Designing a minibinder for Cryptococcus eIF5A

An aspartate on a loop, one of four in a row, marks our site on translation initiation factor 5A (eIF5A) from Cryptococcus. Beside this acidic patch lie strands bearing a leucine and a glutamate, and a helix presenting a phenylalanine.

Here is the target: MRLPIPHHPHLPSSKMAHHPNNDTYPVQFSALKKSNYVVLHNVPCKITDISTKHGEAEVHIVSVDIFTGKKYEDTVPSTQVMQVPNVTHEEYLLASIDDDDVLVLEHGAEGVPKYIKLPPGKLGEQITSNFHMDKTIVVVVLGAMGGEQVVSQKVT

And here is our starting minibinder, 87 residues long: QVERVHLSPRNKRRLRSAMDRLREAARRGASEAELERVKEEAVREIEREIRADGDGYSEAEIYQIVAYMARRLKQLIRVLLILRALQ

Predicted complex (target, then binder):
């Protein structure tokens, strides 16, 4: 029985190049399609387009970095084994925003807080406004390959 | 619109320590009343420490800092109780 180790942002990442990682897993390209995740150029990406090239011998993959939105493209043999990131979307209750714009997030059971910077732009402005109105806020944290980012909120 | 209060590094550490006290108490199953008592004790301790620091805060500034911390701790209690109810 294989039990994957939960991806945890507080795990030390020293010697990343040598660490057996739970960050990614291999798949045959044939299992991938638009909207799936893939690692391109060591970056967790979401596929936006896949097309065949040269009579189906190669495939062209267009994707975006799931954190930054930067475009990544690659052309690989159609038989290529690809790496897929273990992507998490976890909900946390927002307990506090400190004056350095760091969110203190609570998840439950173990009571260990998670600290993540307030997201930029409209989302961050709305979270801050709702929090200071004493609303109960659930945020969604996107996690992959050691990166984390708040990507949405729900106000209850 | 509630104003944000800037905390010195020392006072940030005090607030974080008080939050940790609440988390630990909640993990042990402390009642809402017990959590409120822990918050009240922490706030009183912090106020005494701020006054003893001699950092030149006015009475109005001390009040604002202490009230801000009390509000943050009250919000944490609410969050901890919500998490308990979801189990």
């Amino acid at each position: 029985m294989r039990l994957p180790i939960p991806h945890h942002p507080h795990l030390p990442s020293s010697k990343m190049a040598h660490h057996p990682n739970n960050d990614t897993y291999p798949v045959q390209f044939s299992a991938l399609k638009k909207s799936n995740y893939v690692v391109l150029h060591n970056v967790p990406c979401k596929i936006t387009d896949i097309s065949t090239k040269h009579g189906e011998a190669e495939v062209h993959i267009v994707s975006v970095d799931i954190f930054t939105g930067k475009k990544y493209e690659d052309t690989v043999p159609s038989t290529q084994v690809m790496q897929v990131p273990n992507v998490t979307h976890e909900e946390y209750l927002l307990a506090s925003i400190d004056d350095d714009d760091v969110l203190v997030l609570e998840h439950g059971a173990e009571g260990v807080p998670k600290y993540i910077k307030l997201p930029p732009g409209k989302l961050g402005e709305q979270i801050t406004s709702n929090f200071h109105m004493d609303k109960t806020i659930v945020v969604v944290v996107l996690g992959a390959m050691g990166g984390e980012q708040v990507v949405s909120q729900k106000v209850t | 619109q509630v104003e944000r209060v800037h905390l010195s590094p020392r006072n940030k550490r005090r607030l974080r320590s008080a939050m940790d006290r609440l988390r630990e108490a909640a993990r042990r199953g402390a009642s809402e009343a017990e959590l409120e008592r822990v918050k009240e004790e922490a706030v009183r301790e912090i106020e005494r420490e701020i006054r003893a620091d001699g950092d030149g805060y006015s009475e109005a500034e001390i009040y604002q800092i202490v009230a801000y911390m009390a509000r943050r701790l009250k919000q944490l209690i609410r969050v901890l109780l919500i998490l308990r109810a979801l189990q």

All structures and binding outcomes here are computed, and none has been measured. Each variant is built on the best design so far. The residues that change are the binder's, and the partners they touch are the target's.

We begin with histidine in place of Arg23, in helix 1, and glutamine in place of Arg72, in helix 3. Arg23 forms a salt bridge with Glu106 and rests on Pro113, while Arg72 lies against Phe131. Predicted binding is essentially unchanged, so we keep the starting design. His23 hydrogen-bonds to Glu106, Gln72 to Ser96, and both preserve the old packing, which may explain the tolerance.

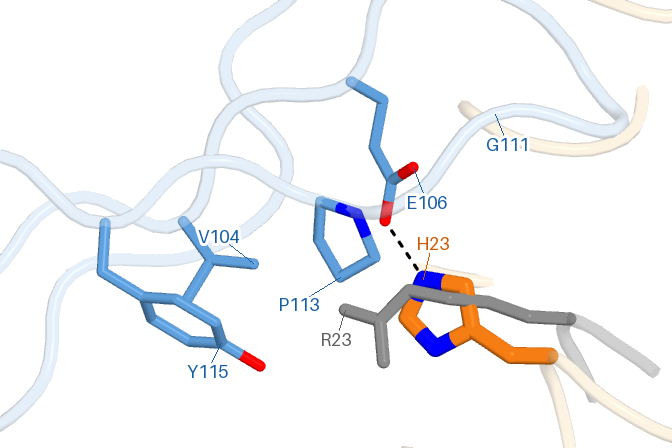
Histidine (orange) in place of Arg23 (gray), with target residues in blue, including Glu106, Pro113 and Tyr115. Dashes in these pictures mark polar contacts in a single prediction; a bond that most other predictions lack is treated as absent in the text.

Next comes valine in place of Leu83, which sits in helix 3 against Leu93, Glu106, His107 and Gly108. Predicted binding is improved, and we carry the change forward. Valine keeps only Glu106 and Gly108, but the binder's Arg71 and Arg72 gain salt bridges to Asp134. Perhaps the smaller side chain lets the helix settle differently.

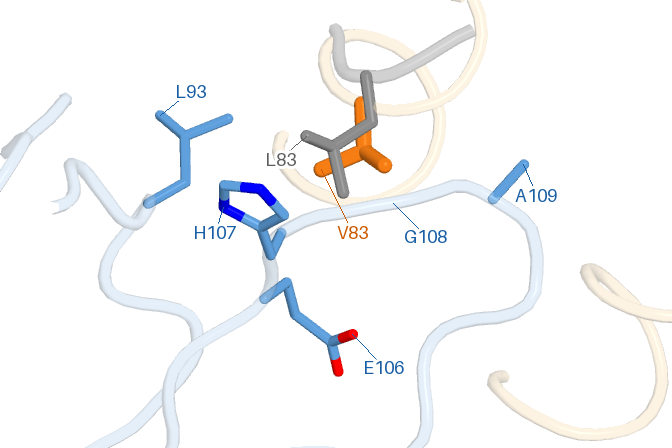
Valine in place of Leu83, beside target Leu93, Glu106 and Gly108.

Now take tyrosine in place of Lys12, leucine in place of Arg27, and tryptophan in place of both Arg72 and Leu80. Arg72 engages Phe131 and Asp134, while the others only graze the target. This is a far poorer predicted binder, with no reliable placement. Three new aromatic side chains may crowd the interface, but we cannot blame any one.

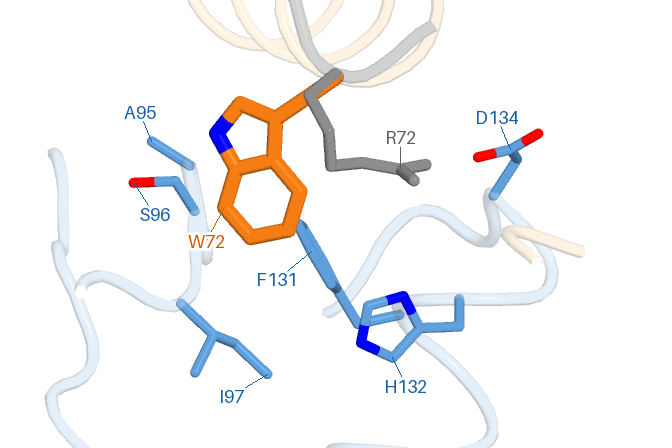
Tryptophan in place of Arg72, overlaid on the earlier pose near target Phe131 and Asp134.

Consider tyrosine in place of Arg16, a helix 1 residue that pairs with Asp98. Predicted binding is about the same, and the change is set aside. Tyrosine hydrogen-bonds to Asp98 and lies against it, His8 and Val104, so packing plausibly makes up for the lost charge.

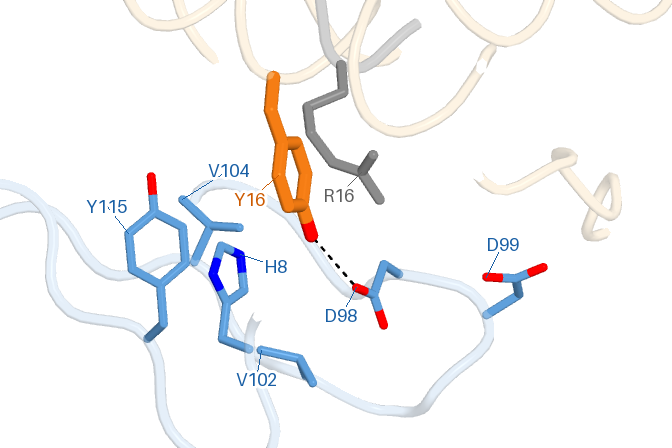
Tyrosine in place of Arg16, with target His8, Asp98 and Val104.

What about asparagine in place of Arg16, giving up the same salt bridge? Predicted binding is reduced. Asparagine finds no lasting partner, probably because it is too short to span a gap that arginine and tyrosine both cross.

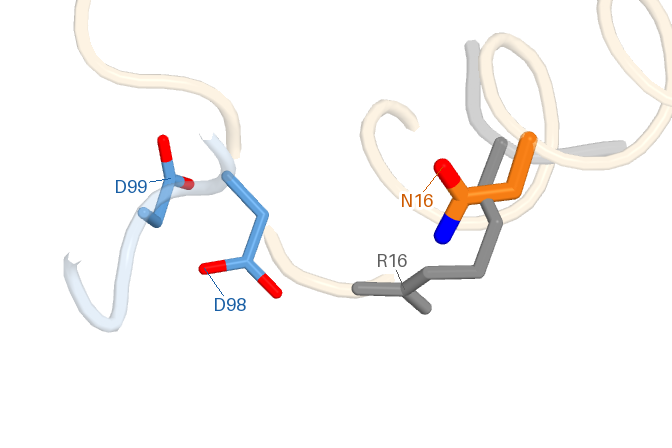
Asparagine in place of Arg16, with target Asp98 and Asp99.

The next variant has glutamine in place of Arg4, alanine in place of Lys12, valine in place of Met19 and leucine in place of Val83. Arg4 rests on His132, Lys12 brushes Asp99, Met19 meets Ser96, and Val83 touches Glu106 and Gly108. Predicted binding is sharply reduced, and the pose becomes uncertain. Removing two positive charges near an acidic site may contribute.

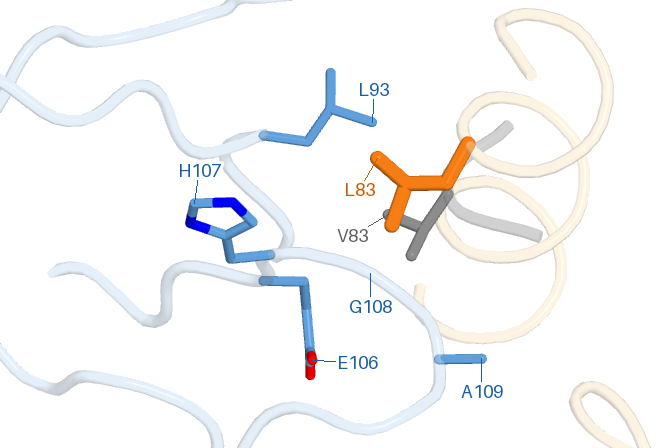
Leucine in place of Val83, near target Leu93, Glu106 and Gly108.

Now we have just tyrosine in place of Arg72, the partner of Phe131 and Asp134. The result is a much poorer predicted binder, without a dependable pose. Here one change suffices, suggesting that a rigid aromatic ring fits badly where the flexible arginine lies.

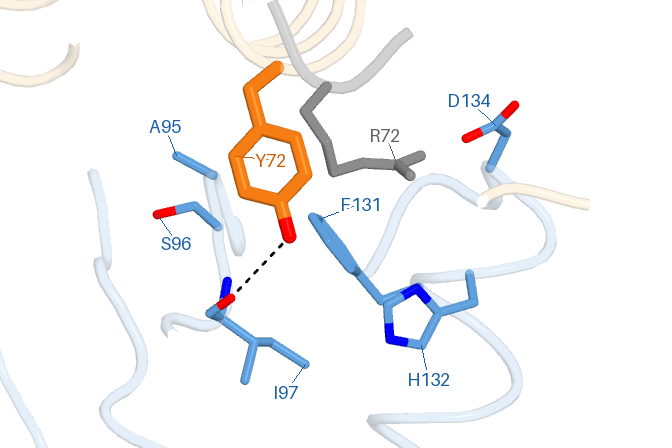
Tyrosine in place of Arg72, with target Ser96, Phe131 and Asp134.

Proline in place of Val2, a loop residue touching His132, comes together with tyrosine in place of Arg16, the partner of Asp98. Predicted binding is greatly improved, making this the best design so far. The pose shifts, and Tyr16 hydrogen-bonds to the target's His8 and Asp98 while nestling against its Pro9, His10, Val104 and Tyr115. The binder's opening loop gains bonds to Asp99 and Asp101. Since tyrosine alone makes little difference, proline matters, at least in this pairing. It has no stable contact itself and may work by shaping the loop.

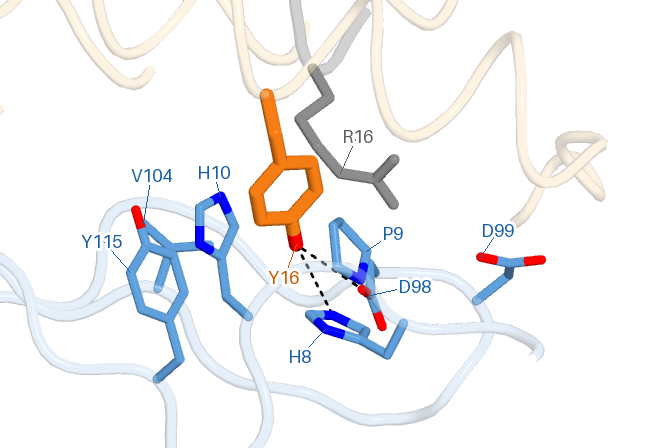
Tyrosine in place of Arg16, among target His8, Asp98, Val104 and Tyr115.

From there we try tryptophan in place of the binder's Pro9, valine in place of Arg72, leucine in place of Gln75 and tyrosine in place of Leu76. That proline has no regular partner, Arg72 meets Phe131, Gln75 skims the surface, and Leu76 lies on Glu106. Predicted binding is greatly reduced. With no trustworthy pose, the contacts cannot tell us why.

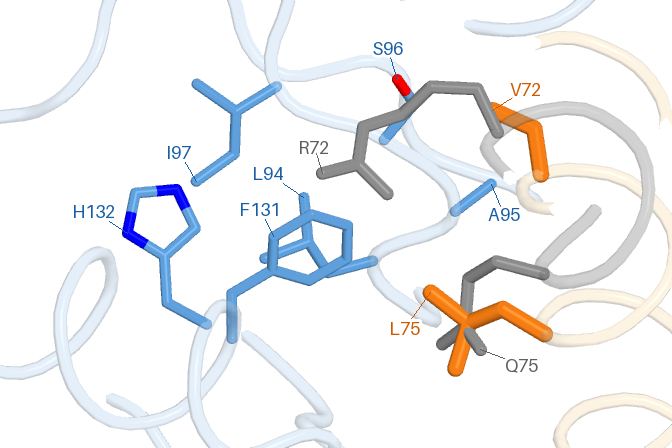
Leucine in place of Gln75 and valine in place of Arg72, near target Ala95 and Phe131.

Next is lysine in place of Arg4, whose salt bridge ties the opening loop to Asp101. This variant is a poorer predicted binder. Lysine keeps the charge but loses the contact, so charge alone seems insufficient unless it reaches its partner.

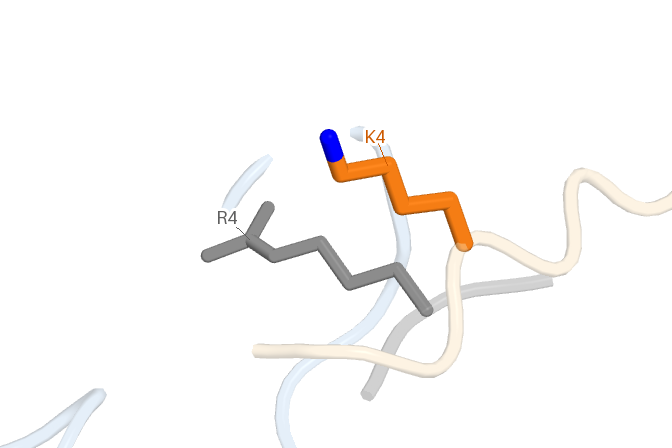
Lysine in place of Arg4, with the old binder overlaid on the new pose and no target residue near enough to draw.

Another variant puts isoleucine in place of Arg4, glycine in place of Pro9, serine in place of Lys12 and valine in place of Arg23. The proline makes no consistent contact, while Arg4 pairs with Asp101, Lys12 with Asp99 and Asp100, and Arg23 with Glu106. Predicted binding is severely reduced, and no clear pose emerges. The combined loss of those salt bridges is a likely cause.

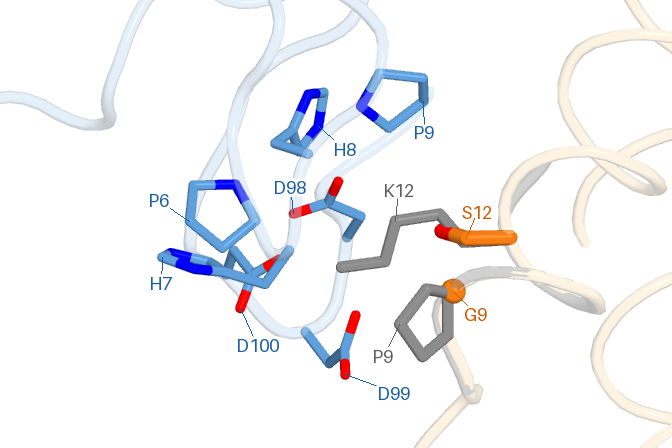
Serine in place of Lys12 and glycine in place of binder Pro9, overlaid on the earlier pose near target Asp98, Asp99 and Asp100.

Take lysine in place of Glu3, a loop residue leaning on His132. Predicted binding is reduced. Lysine holds no contact, so losing the histidine may be the cost. Extra positive charge is evidently no general remedy.

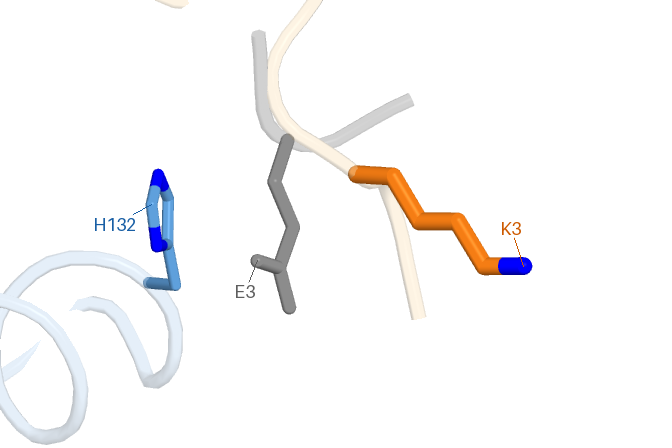
Lysine in place of Glu3, beside target His132.

Then come aspartate in place of Glu3 and tyrosine in place of Arg72, which touch His132 and Phe131 respectively. We get a far poorer predicted binder. Asp3 loses the histidine, and although Tyr72 hydrogen-bonds to the backbone of Ile97 and Asp98, the binder's Tyr16 stops packing against the target's His8 and Pro9. The ring at 72 may gain local contacts at the expense of the wider fit, though Asp3 could share the blame.

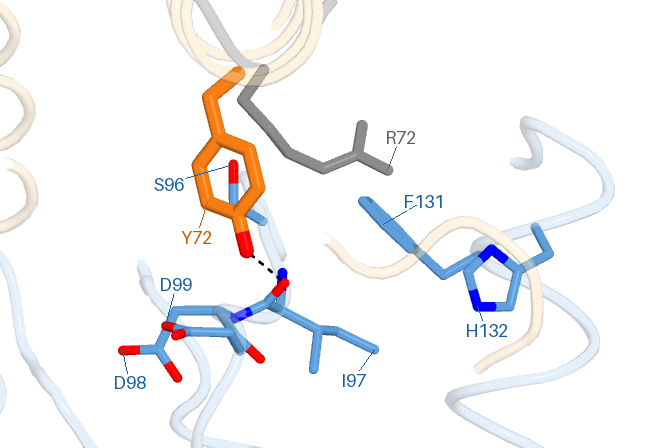
Tyrosine in place of Arg72, with target Ser96, Ile97, Asp98 and Phe131.

Now consider serine in place of Glu3, glutamate in place of Leu7, arginine in place of Lys12 and lysine in place of Arg23. Glu3 touches His132, Leu7 makes a backbone hydrogen bond to Asp99, and the basic pair bridge to Asp99, Asp100 and Glu106. Predicted binding is strongly reduced, leaving the placement unresolved. Glu7 might be repelled by the aspartates, but its effect is not isolated.

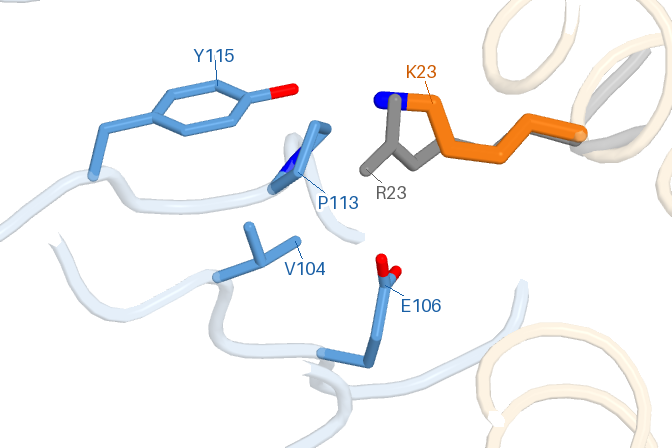
Lysine in place of Arg23, overlaid on the earlier pose near target Glu106, Pro113 and Tyr115.

We move to lysine in place of Arg4, phenylalanine in place of Tyr63, asparagine in place of Gln75 and leucine in place of Val83. Arg4 pairs with Asp101, Tyr63 in helix 3 has no settled partner, Gln75 brushes Leu94, Ala95 and Phe131, and Val83 touches only Gly108. This is a better predicted binder, and all four changes are kept. Leu83 again spans Leu93, Glu106, His107 and Gly108, Lys4 now reaches Asp101, and the binder's Arg72 moves from Phe131 to Ser96 and Asp98. Fuller packing may help, although no single change can claim the gain. Our earlier results at 4 and 83 suggest that context matters.

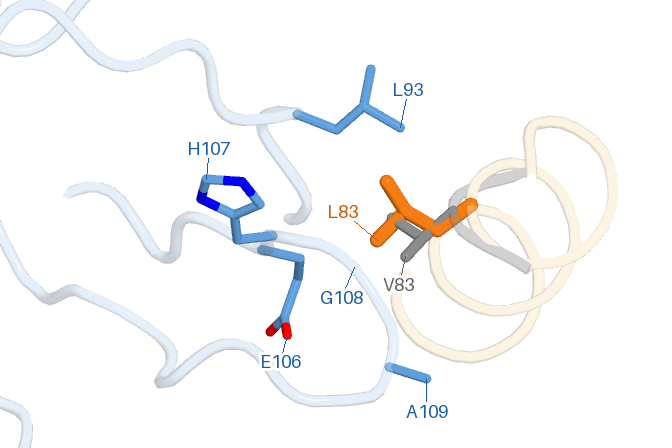
Leucine in place of Val83, with target Leu93, Glu106, His107 and Gly108.

Next we have serine in place of Gln1, which grazes His132, and arginine in place of Met19, which lightly meets Ser96 and Val104 from helix 1. Predicted binding is greatly reduced. Ser1 touches Met133 and Arg19 bonds to Ser96 and Asp98, but the pose shifts, and the binder's His6 and Lys12 lose bonds to Asp99 and Asp100 respectively. The new salt bridge may compete with the existing arrangement.

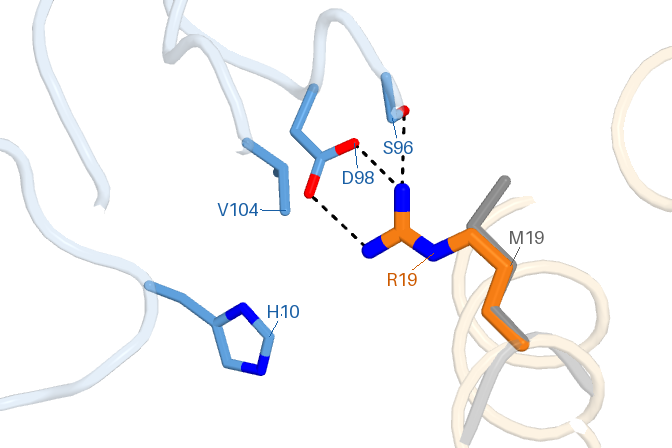
Arginine in place of Met19, with the old binder overlaid on the new pose near target Ser96 and Asp98.

Now take serine in place of Gln1, alanine in place of Arg13, isoleucine in place of Arg72 and arginine in place of Leu86. Only Arg72 has firm contacts, with Ser96 and Asp98. Predicted binding is roughly unchanged, and the best design so far stands. Ile72 lies against Ser96 and Phe131 while the binder's Arg71 picks up Asp134, so position 72 apparently can do without a charge.

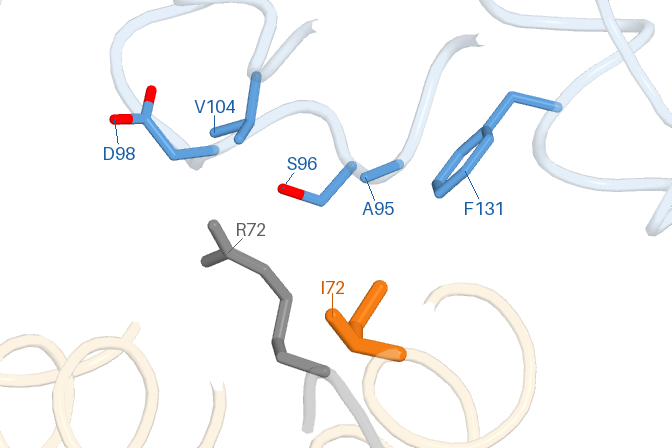
Isoleucine in place of Arg72, with target Ser96, Asp98 and Phe131.

The overall best design thus carries Pro2, Lys4, Tyr16, Phe63 and Asn75, with Leu83 restored. It is a far better predicted binder than the start, with a confidently modelled interface.

Its sequence is: QPEKVHLSPRNKRRLYSAMDRLREAARRGASEAELERVKEEAVREIEREIRADGDGYSEAEIFQIVAYMARRLKNLIRVLLILRALQ

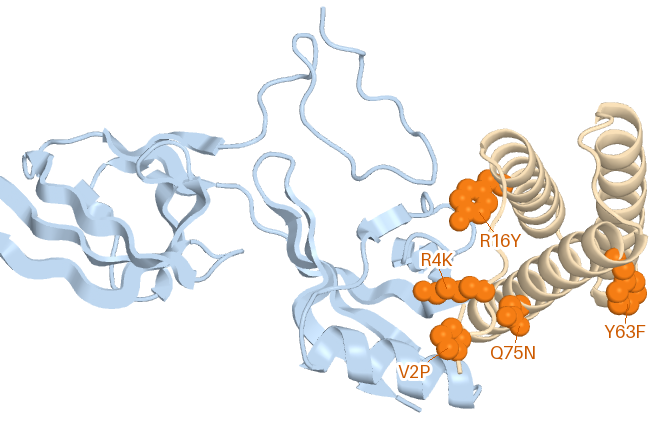
The final complex, with the target pale blue, the binder pale orange and side chains that differ from the start as orange spheres.

So what does this target want? The predictions favor positive side chains that reach its acids: binder position 4 to Asp101, 12 to Asp98 through Asp100, and 23 to Glu106, where a hydrogen-bonding histidine also appears tolerable. They favor a side chain at 16 long enough to meet Asp98, especially tyrosine accompanied by proline at 2. Along helix 3, aliphatic residues at 76, 79, 82 and 83 cover the target's surface around Leu93 and Glu106, and 72 can carry arginine, glutamine or isoleucine. The predictions argue against aromatic rings at 72, a short side chain at 16, lysine at 3, removing several positive charges from the acid-facing positions, and new contacts that come at the cost of the hold on the aspartate loop.